User: The target is a polymerase beta nucleotidyltransferase domain-containing protein from a Spirochaetota bacterium.

Target sequence: MSVDFGVDMKKVREFLKGKTEKRRLLLDERYERACRDFESIAGRVADELNPVRIYQWGSLLDRRRFSEISDIDIAVEGLNGPEEYFRTVGIAMDISSLPVDVVEMEKIPSDIADRIRKKGRIVYERKDQ

Starting nanobody, numbered sequentially along the chain: EVQLQASGGGLVQAGGSLRLSCAASGRTSDIKVMAWFRQAPGKEREFVTAIRLFDGSTSYTDSVKGRFTISRDNAKNTVYLEMNSLKPEDTAVYYCATKGTFYREIPTGGEDYDYWGQGTQVTVSS

A model of the two together, with the target as the first chain:
């Protein structure tokens, strides 16, 4: 028989508070790793493939939107053919264990590309010669 | 906005060493490249060195290679310039600058950099 419902509920609340805090810390660590991984992927893609631009977009732009299932969203402009796309994916897989979504700006619907240009963040630009 | 504070300059004898610091504040998440430039009296500002922050790759102008080292503090938005074997021709005001996007090759032109510090004087006596 429940002897003291208030004592039982206090222990339950403290247990759940502990779990919530641990989950929040793990999510913060995942976000920081995703940001670092994004920057490493972008840098290596730039060095190896010299695309026209690389964009950061999606939930990585806003920690509050980032979740346990969020991808690292990267958009690339100016890859030369499917071999460079697959190489970009390979680079992403070499660097990160998190899900990475690589899109080509030229191959997505124009309204989605326009949103990335407006709300995304350019992190790399090829210098014109 | 990004604000940059360069410090560590001073007077030193030829052959001596100095360590410059550049601390960044404000929107530091936008910083991808940090660079040092210098301007001697009566001369144009020239590139000295830079570092890409994500991988630590560096570039140096030829006249300082082997004598100067750029490094970063991962816990702070600060870069350092270790200057060894200083020569009278190193006398200049040293400026730090930052760029919010990176290029494959680190840019050496000042027009490519977005934010600039006030500078710190380095004087190397014979």
């Amino acid at each position: 028989m429940s002897v003291d419902f208030g004592v039982d509920m206090k222990k339950v609340r403290e247990f759940l508070k502990g779990k919530t805090e641990k989950r929040r810390l793990l999510l913060d660590e995942r976000y920081e790793r995703a940001c670092r991984d994004f920057e490493s992927i972008a840098g290596r893609v730039a060095d190896e493939l010299n695309p026209v631009r690389i964009y950061q977009w999606g939930s990585l732009l806003d920690r509050r939107r980032f979740s346990e299932i969020s991808d690292i969203d990267i958009a690339v402009e100016g890859l030369n053919g499917p071999e460079e796309y697959f190489r970009t994916v390979g680079i992403a897989m070499d660097i990160s264990s998190l899900p990475v979504d690589v899109v080509e700006m030229e191959k997505i619907p124009s309204d989605i590309a326009d949103r990335i240009r407006k709300k995304g963040r350019i992190v790399y630009e090829r210098k014109d010669q | 906005e990004v604000q940059l504070q360069a410090s560590g300059g001073g007077l030193v004898q030829a052959g001596g060493s100095l360590r410059l610091s550049c601390a960044a504040s404000g929107r530091t998440s936008d910083i991808k490249v940090m660079a040092w430039f210098r301007q001697a009296p009566g001369k144009e500002r020239e590139f000295v060195t830079a570092i890409r922050l994500f991988d630590g790759s560096t570039s140096y102008t030829d006249s300082v290679k082997g004598r100067f080292t750029i490094s970063r503090d991962n816990a702070k938005n600060t870069v350092y310039l270790e200057m060894n074997s200083l020569k009278p021709e190193d006398t200049a005001v040293y400026y730090c600058a930052t760029k919010g996007t990176f290029y494959r090759e680190i840019p050496t032109g000042g027009e490519d950099y977005d934010y600039w510090g006030q500078g710190t004087q380095v004087t190397v006596s014979s």

Advisor: All structures and binding outcomes here are computed, not measured.

User: The nanobody's Arg52, in CDR2, forms a salt bridge with target Asp47. What does Arg52Phe do?

Advisor: It is predicted to weaken binding greatly, and no reliable complex emerges. Phenylalanine cannot pair with a carboxylate, so the lost salt bridge is the likely cause.

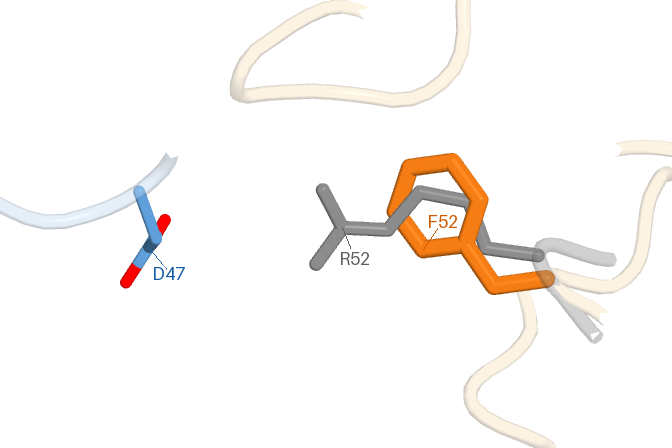
Arg52Phe near target Asp47, with the old side chain gray, the new one orange and target residues blue. These views use one predicted model apiece and draw its polar contacts as dashes; the text follows the consensus of the predictions, so the two can differ.

User: Lys32 in CDR1 pairs with target Glu39, rests on Val123 and sits near the like-charged Arg121. What about Lys32Pro?

Advisor: Predicted binding is reduced, and the pose becomes uncertain. Proline removes the charge that meets Glu39 and may also constrain the loop.

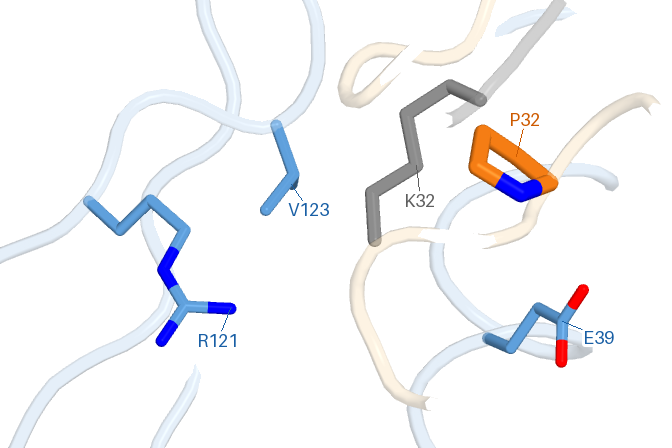
Lys32Pro with target Glu39, Arg121 and Val123.

User: In CDR3, Tyr103 lies against target Glu125 and Lys127. How does Tyr103Phe fare?

Advisor: It underperforms in silico, with no dependable placement on the target. Only the hydroxyl is removed, so that polar group may suit these charged neighbors.

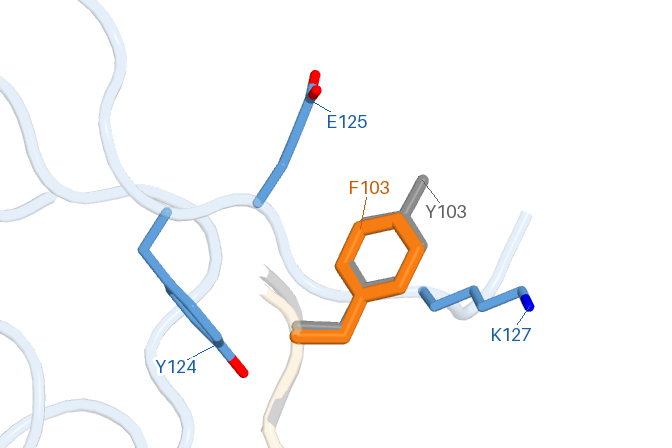
Tyr103Phe with target Tyr124, Glu125 and Lys127.

User: Arg104 in CDR3 hydrogen-bonds to the backbone of target Asp47 and packs against Asp47 and Asn50. And Arg104Met?

Advisor: This variant is predicted to bind far more weakly, and its docking is unresolved. Methionine is long and flexible too, but cannot donate that hydrogen bond, which probably matters.

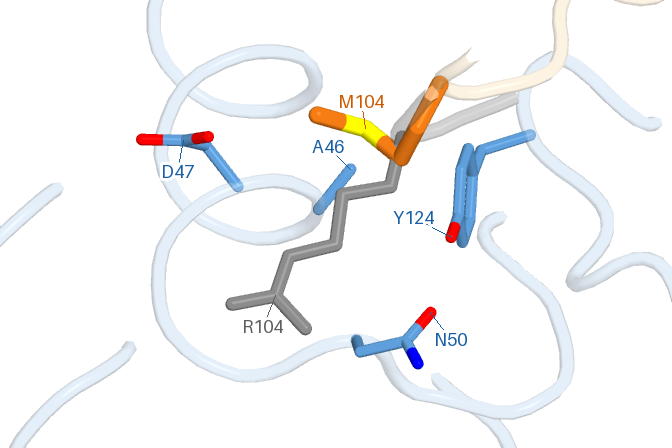
Arg104Met with target Ala46, Asp47 and Asn50.

User: Asp30 in CDR1 forms a salt bridge with target Arg121, and Thr101 in CDR3 touches target Ile122 and Val123. What happens with Asp30His plus Thr101Val?

Advisor: Predicted binding is improved, making this the running best. His30 packs against Arg121, Val101 extends its contacts to target Tyr124 and Glu125, and Lys32 now also packs against target Glu39. Valine's nonpolar branch plausibly suits this largely hydrophobic strand, though neither substitution can be credited alone.

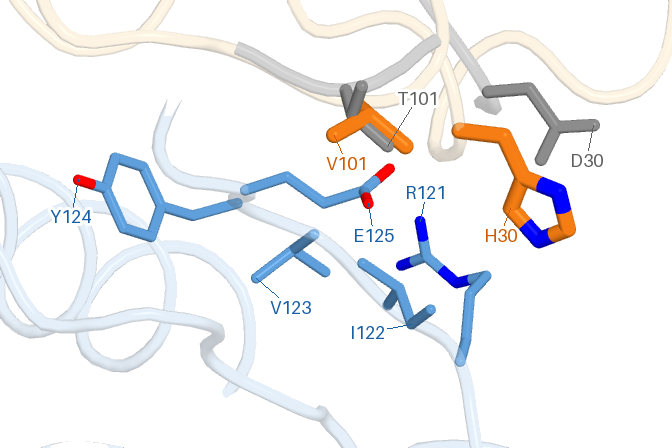
Asp30His and Thr101Val along target Arg121 to Glu125.

User: Val101 now lies along target Ile122 to Glu125. What does Val101Lys do there?

Advisor: It is predicted to diminish binding sharply, leaving no trustworthy pose. A long, charged side chain probably fits poorly where valine packs closely.

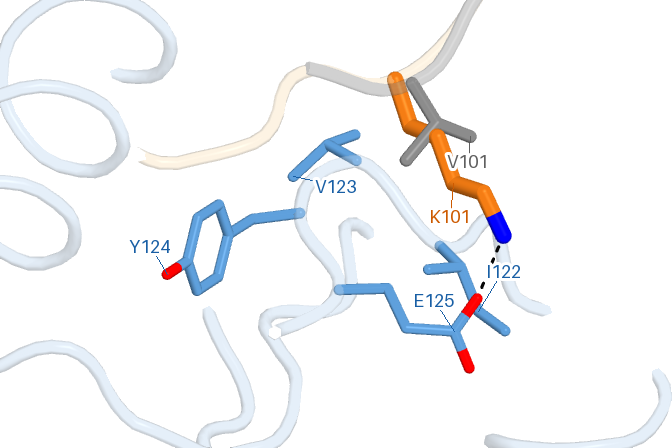
Val101Lys beside target Ile122, Val123, Tyr124 and Glu125.

User: Phe102 in CDR3 contacts target Ala42, Gly43, Ala46, Val123 and Tyr124, with backbone hydrogen bonds to Val123 and Glu125. Tyr103 still meets target Glu125 and Lys127. What about Phe102Tyr with Tyr103Leu?

Advisor: The pair underperforms badly in silico. Tyr102 hydrogen-bonds to target Glu39 but loses its packing and the backbone bond to Glu125, while Leu103 only grazes the target. Val101 loses target Val123, and Arg104 loses its contacts with target Ala46. The loop seems to sit less snugly, and either substitution could be responsible.

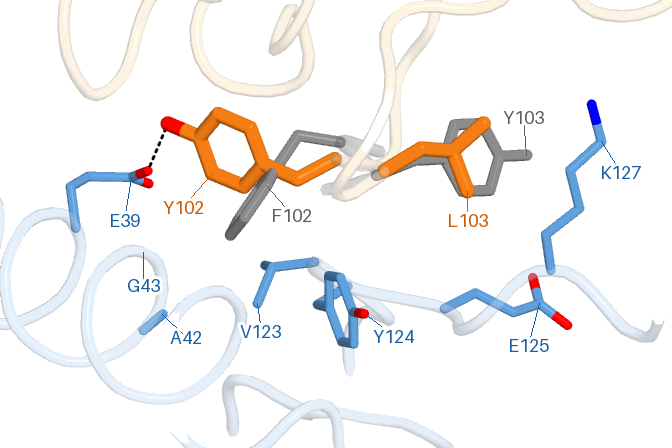
Phe102Tyr and Tyr103Leu with target Glu39, Val123, Glu125 and Lys127.

User: With His30 and Val101 in place, Tyr103 keeps its contacts with target Glu125 and Lys127. How does Tyr103Phe do in this background?

Advisor: It is again predicted to weaken binding. The ring keeps both contacts, but Arg104 loses a hydrogen bond to the backbone of target Ala46. The hydroxyl may help position the loop, although the contacts do not show how.

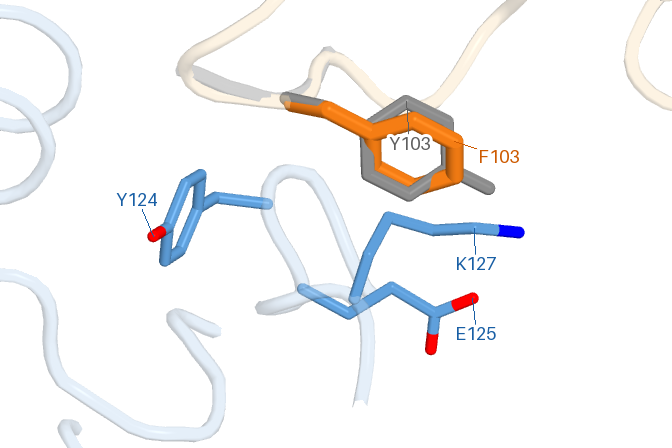
Tyr103Phe beside target Tyr124, Glu125 and Lys127.

User: His30 rests on target Arg121, while Glu105 in CDR3 makes no lasting target contact. What about His30Asp with Glu105Val?

Advisor: Predicted binding is reduced. Asp30 packs against Arg121 and restores the salt bridge, while Val105 also lacks steady contact. The contacts do not explain the decline, and the two effects cannot be separated.

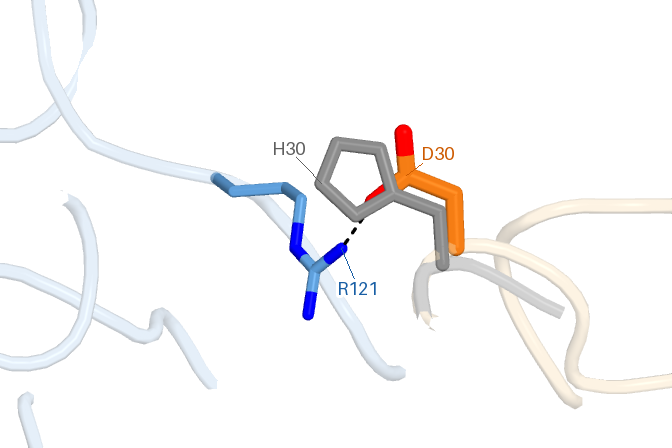
His30Asp beside target Arg121.

User: Asp55 in CDR2 sits close to the like-charged target Asp47. What does Asp55Ile do?

Advisor: Predicted binding is essentially unchanged, so the running best stays. The charge repulsion goes and Ile55 packs against target Gly43, but the nanobody's Phe54 loses that same contact. The gains and loss may cancel.

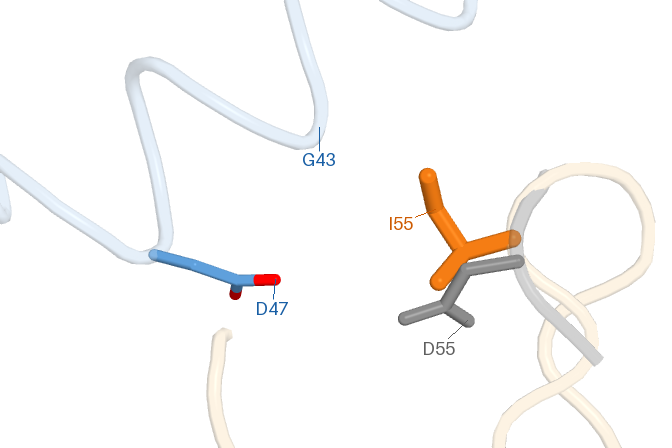
Asp55Ile with target Gly43 and Asp47.

User: Phe54, also in CDR2, packs against target Glu39 and Gly43. And Phe54Tyr?

Advisor: It is predicted to strengthen binding and joins the running best. Tyr54 lies against target Ser40, Gly43 and Arg44 and hydrogen-bonds to the Arg44 backbone. The hydroxyl likely adds a polar anchor while the ring still covers the helix.

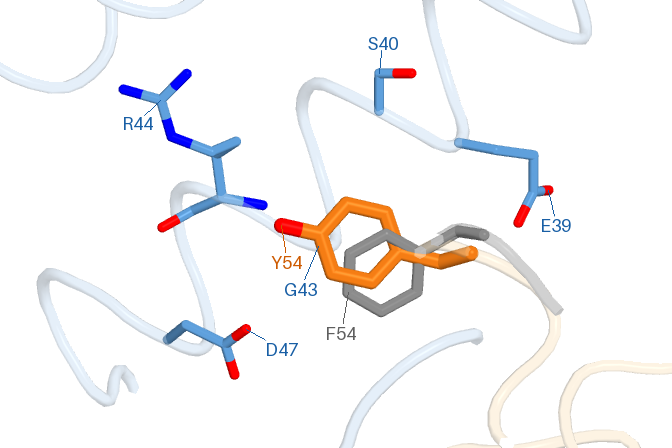
Phe54Tyr with target Glu39, Ser40, Gly43, Arg44 and Asp47.

User: Arg52 pairs with target Asp47, and Tyr54 has those new helix contacts. How does Arg52Asn with Tyr54Gln fare?

Advisor: The variant is predicted to bind much more weakly, with no well-defined complex. Both the positive charge and the aromatic ring are gone, and either loss could explain it.

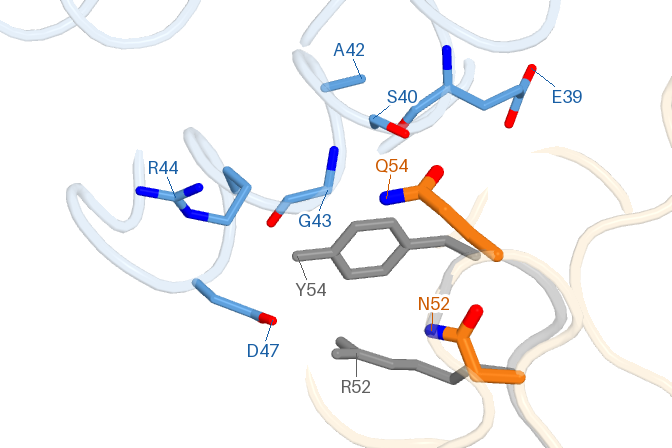
Arg52Asn and Tyr54Gln laid onto the earlier design's pose, near target Ser40, Gly43, Arg44 and Asp47.

User: Pro107 in CDR3 only brushes target Lys127. What about Pro107Trp?

Advisor: It underperforms in silico, even though Trp107 packs against Lys127. That contact does not explain the result; perhaps proline's rigidity helps shape the loop.

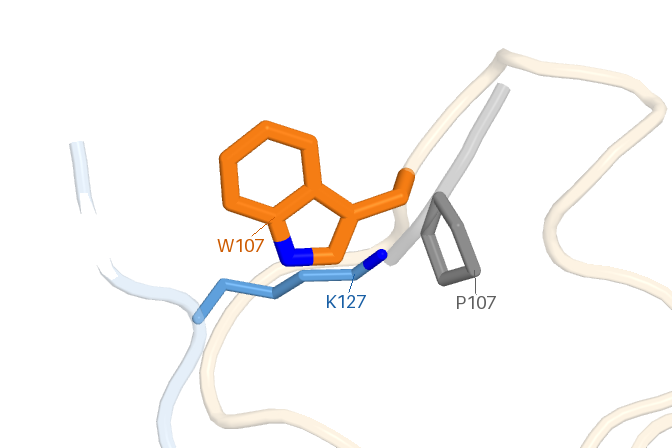
Pro107Trp beside target Lys127.

User: Phe102 touches target Gly43, Ala46, Val123 and Tyr124, with backbone bonds to Val123 and Glu125. What does Phe102Leu do?

Advisor: It is predicted to boost binding and is carried forward. Leu102 keeps both backbone bonds but packs only against Tyr124. Tyr54 trades its bond to target Arg44 for hydrogen bonds to the Gly43 backbone and Asp47. Val101 loses its packing on target Val123, and Arg104 its bond to target Ala46. The smaller side chain may let the neighboring loops settle more favorably.

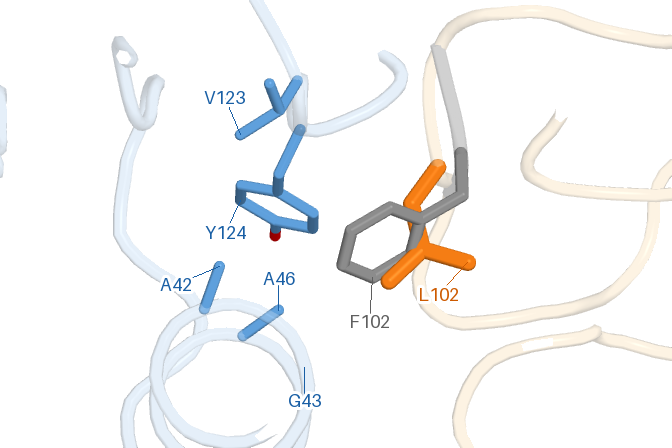
Phe102Leu with target Gly43, Ala46, Val123 and Tyr124.

User: Arg52 forms its salt bridge with target Asp47, while Arg104 bonds to that residue's backbone and touches target Asn50. What about Arg52Tyr with Arg104Tyr?

Advisor: Predicted binding is greatly reduced, and no convincing pose is found. The shares are unclear, but the earlier single substitutions also suggest that this acidic site favors both arginines.

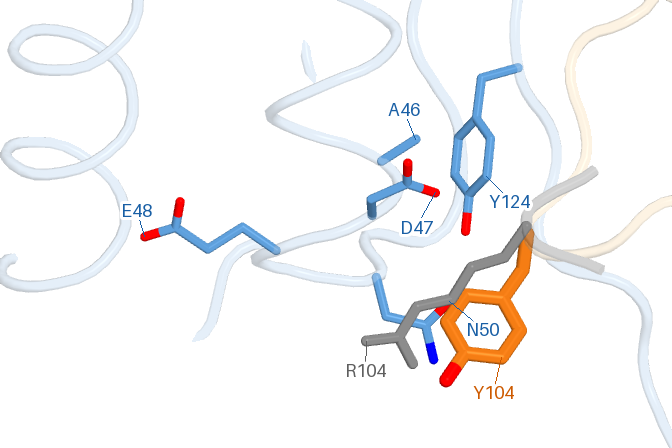
Arg104Tyr laid onto the earlier design's pose, near target Asp47, Glu48 and Asn50.

User: Gly100 in CDR3 makes only slight contact with target Ile122. And Gly100Lys?

Advisor: Predicted binding is about the same, and Gly100 stays. Lys100 merely skims target Ile122 and Val123, while Tyr54 regains its bond to the target's Arg44 backbone. The lysine probably points mostly into solvent.

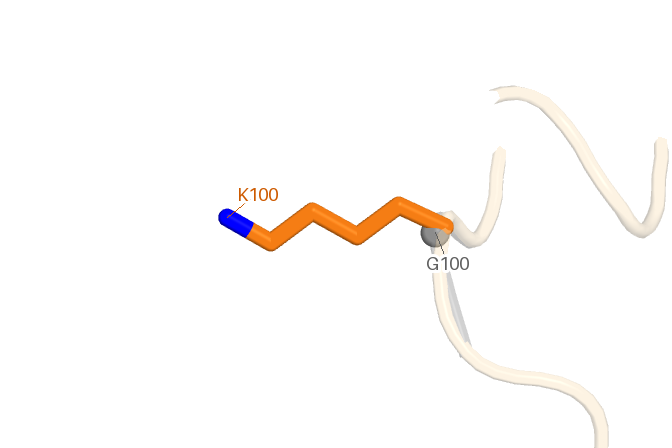
Gly100Lys, with no target residue close enough to be drawn.

User: Asp55 remains near target Asp47, and Pro107 just reaches target Lys127. What happens with Asp55Leu plus Pro107Asn?

Advisor: Together they are predicted to weaken binding severely, and the nanobody cannot be placed reliably. Since isoleucine is tolerated at 55 and tryptophan underperforms at 107, losing the proline is a plausible but unproven cause.

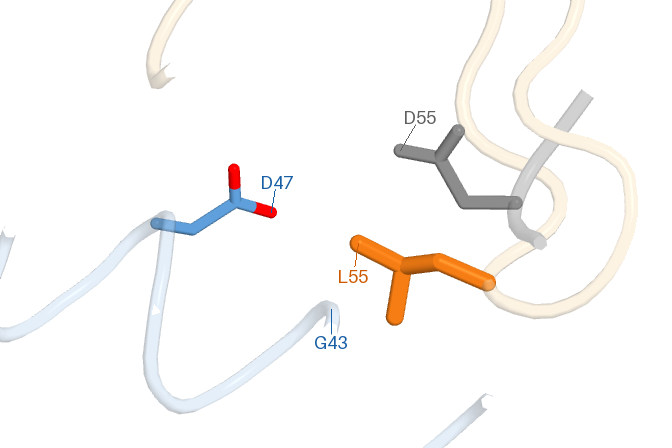
Asp55Leu with target Gly43 and Asp47.

User: Which design comes out best overall?

Advisor: The one carrying Asp30His, Phe54Tyr, Thr101Val and Phe102Leu. It is predicted to bind far more tightly than the start, with a confidently modelled interface.

Final sequence: EVQLQASGGGLVQAGGSLRLSCAASGRTSHIKVMAWFRQAPGKEREFVTAIRLYDGSTSYTDSVKGRFTISRDNAKNTVYLEMNSLKPEDTAVYYCATKGVLYREIPTGGEDYDYWGQGTQVTVSS

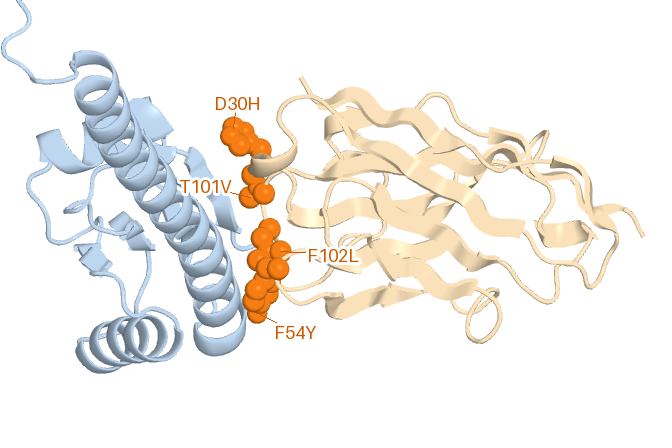
The final complex, with the target pale blue, the nanobody pale orange and side chains that differ from the start as orange spheres.

User: What does this target want from a binder?

Advisor: Along the target's helix, the predictions favor positive and hydrogen-bonding side chains: Lys32 facing target Glu39, Arg52 and Arg104 around target Asp47, and Tyr54 covering target Ser40, Gly43 and Arg44.

Along the target's strand, they favor compact nonpolar residues, Val101 and Leu102, with the backbone at 102 bonded to target Val123 and Glu125. Tyr103, hydroxyl included, suits target Glu125 and Lys127, and the nanobody's Asp112 pairs with Lys127 throughout the best designs, though it is never varied. His30 meets target Arg121, but its separate contribution is unknown.

The predictions argue against replacing either arginine, placing proline at 32 or lysine at 101, and giving up Tyr103 or Pro107. Isoleucine at 55 and lysine at 100 are tolerated without gain, and an added contact alone does not ensure better predicted binding.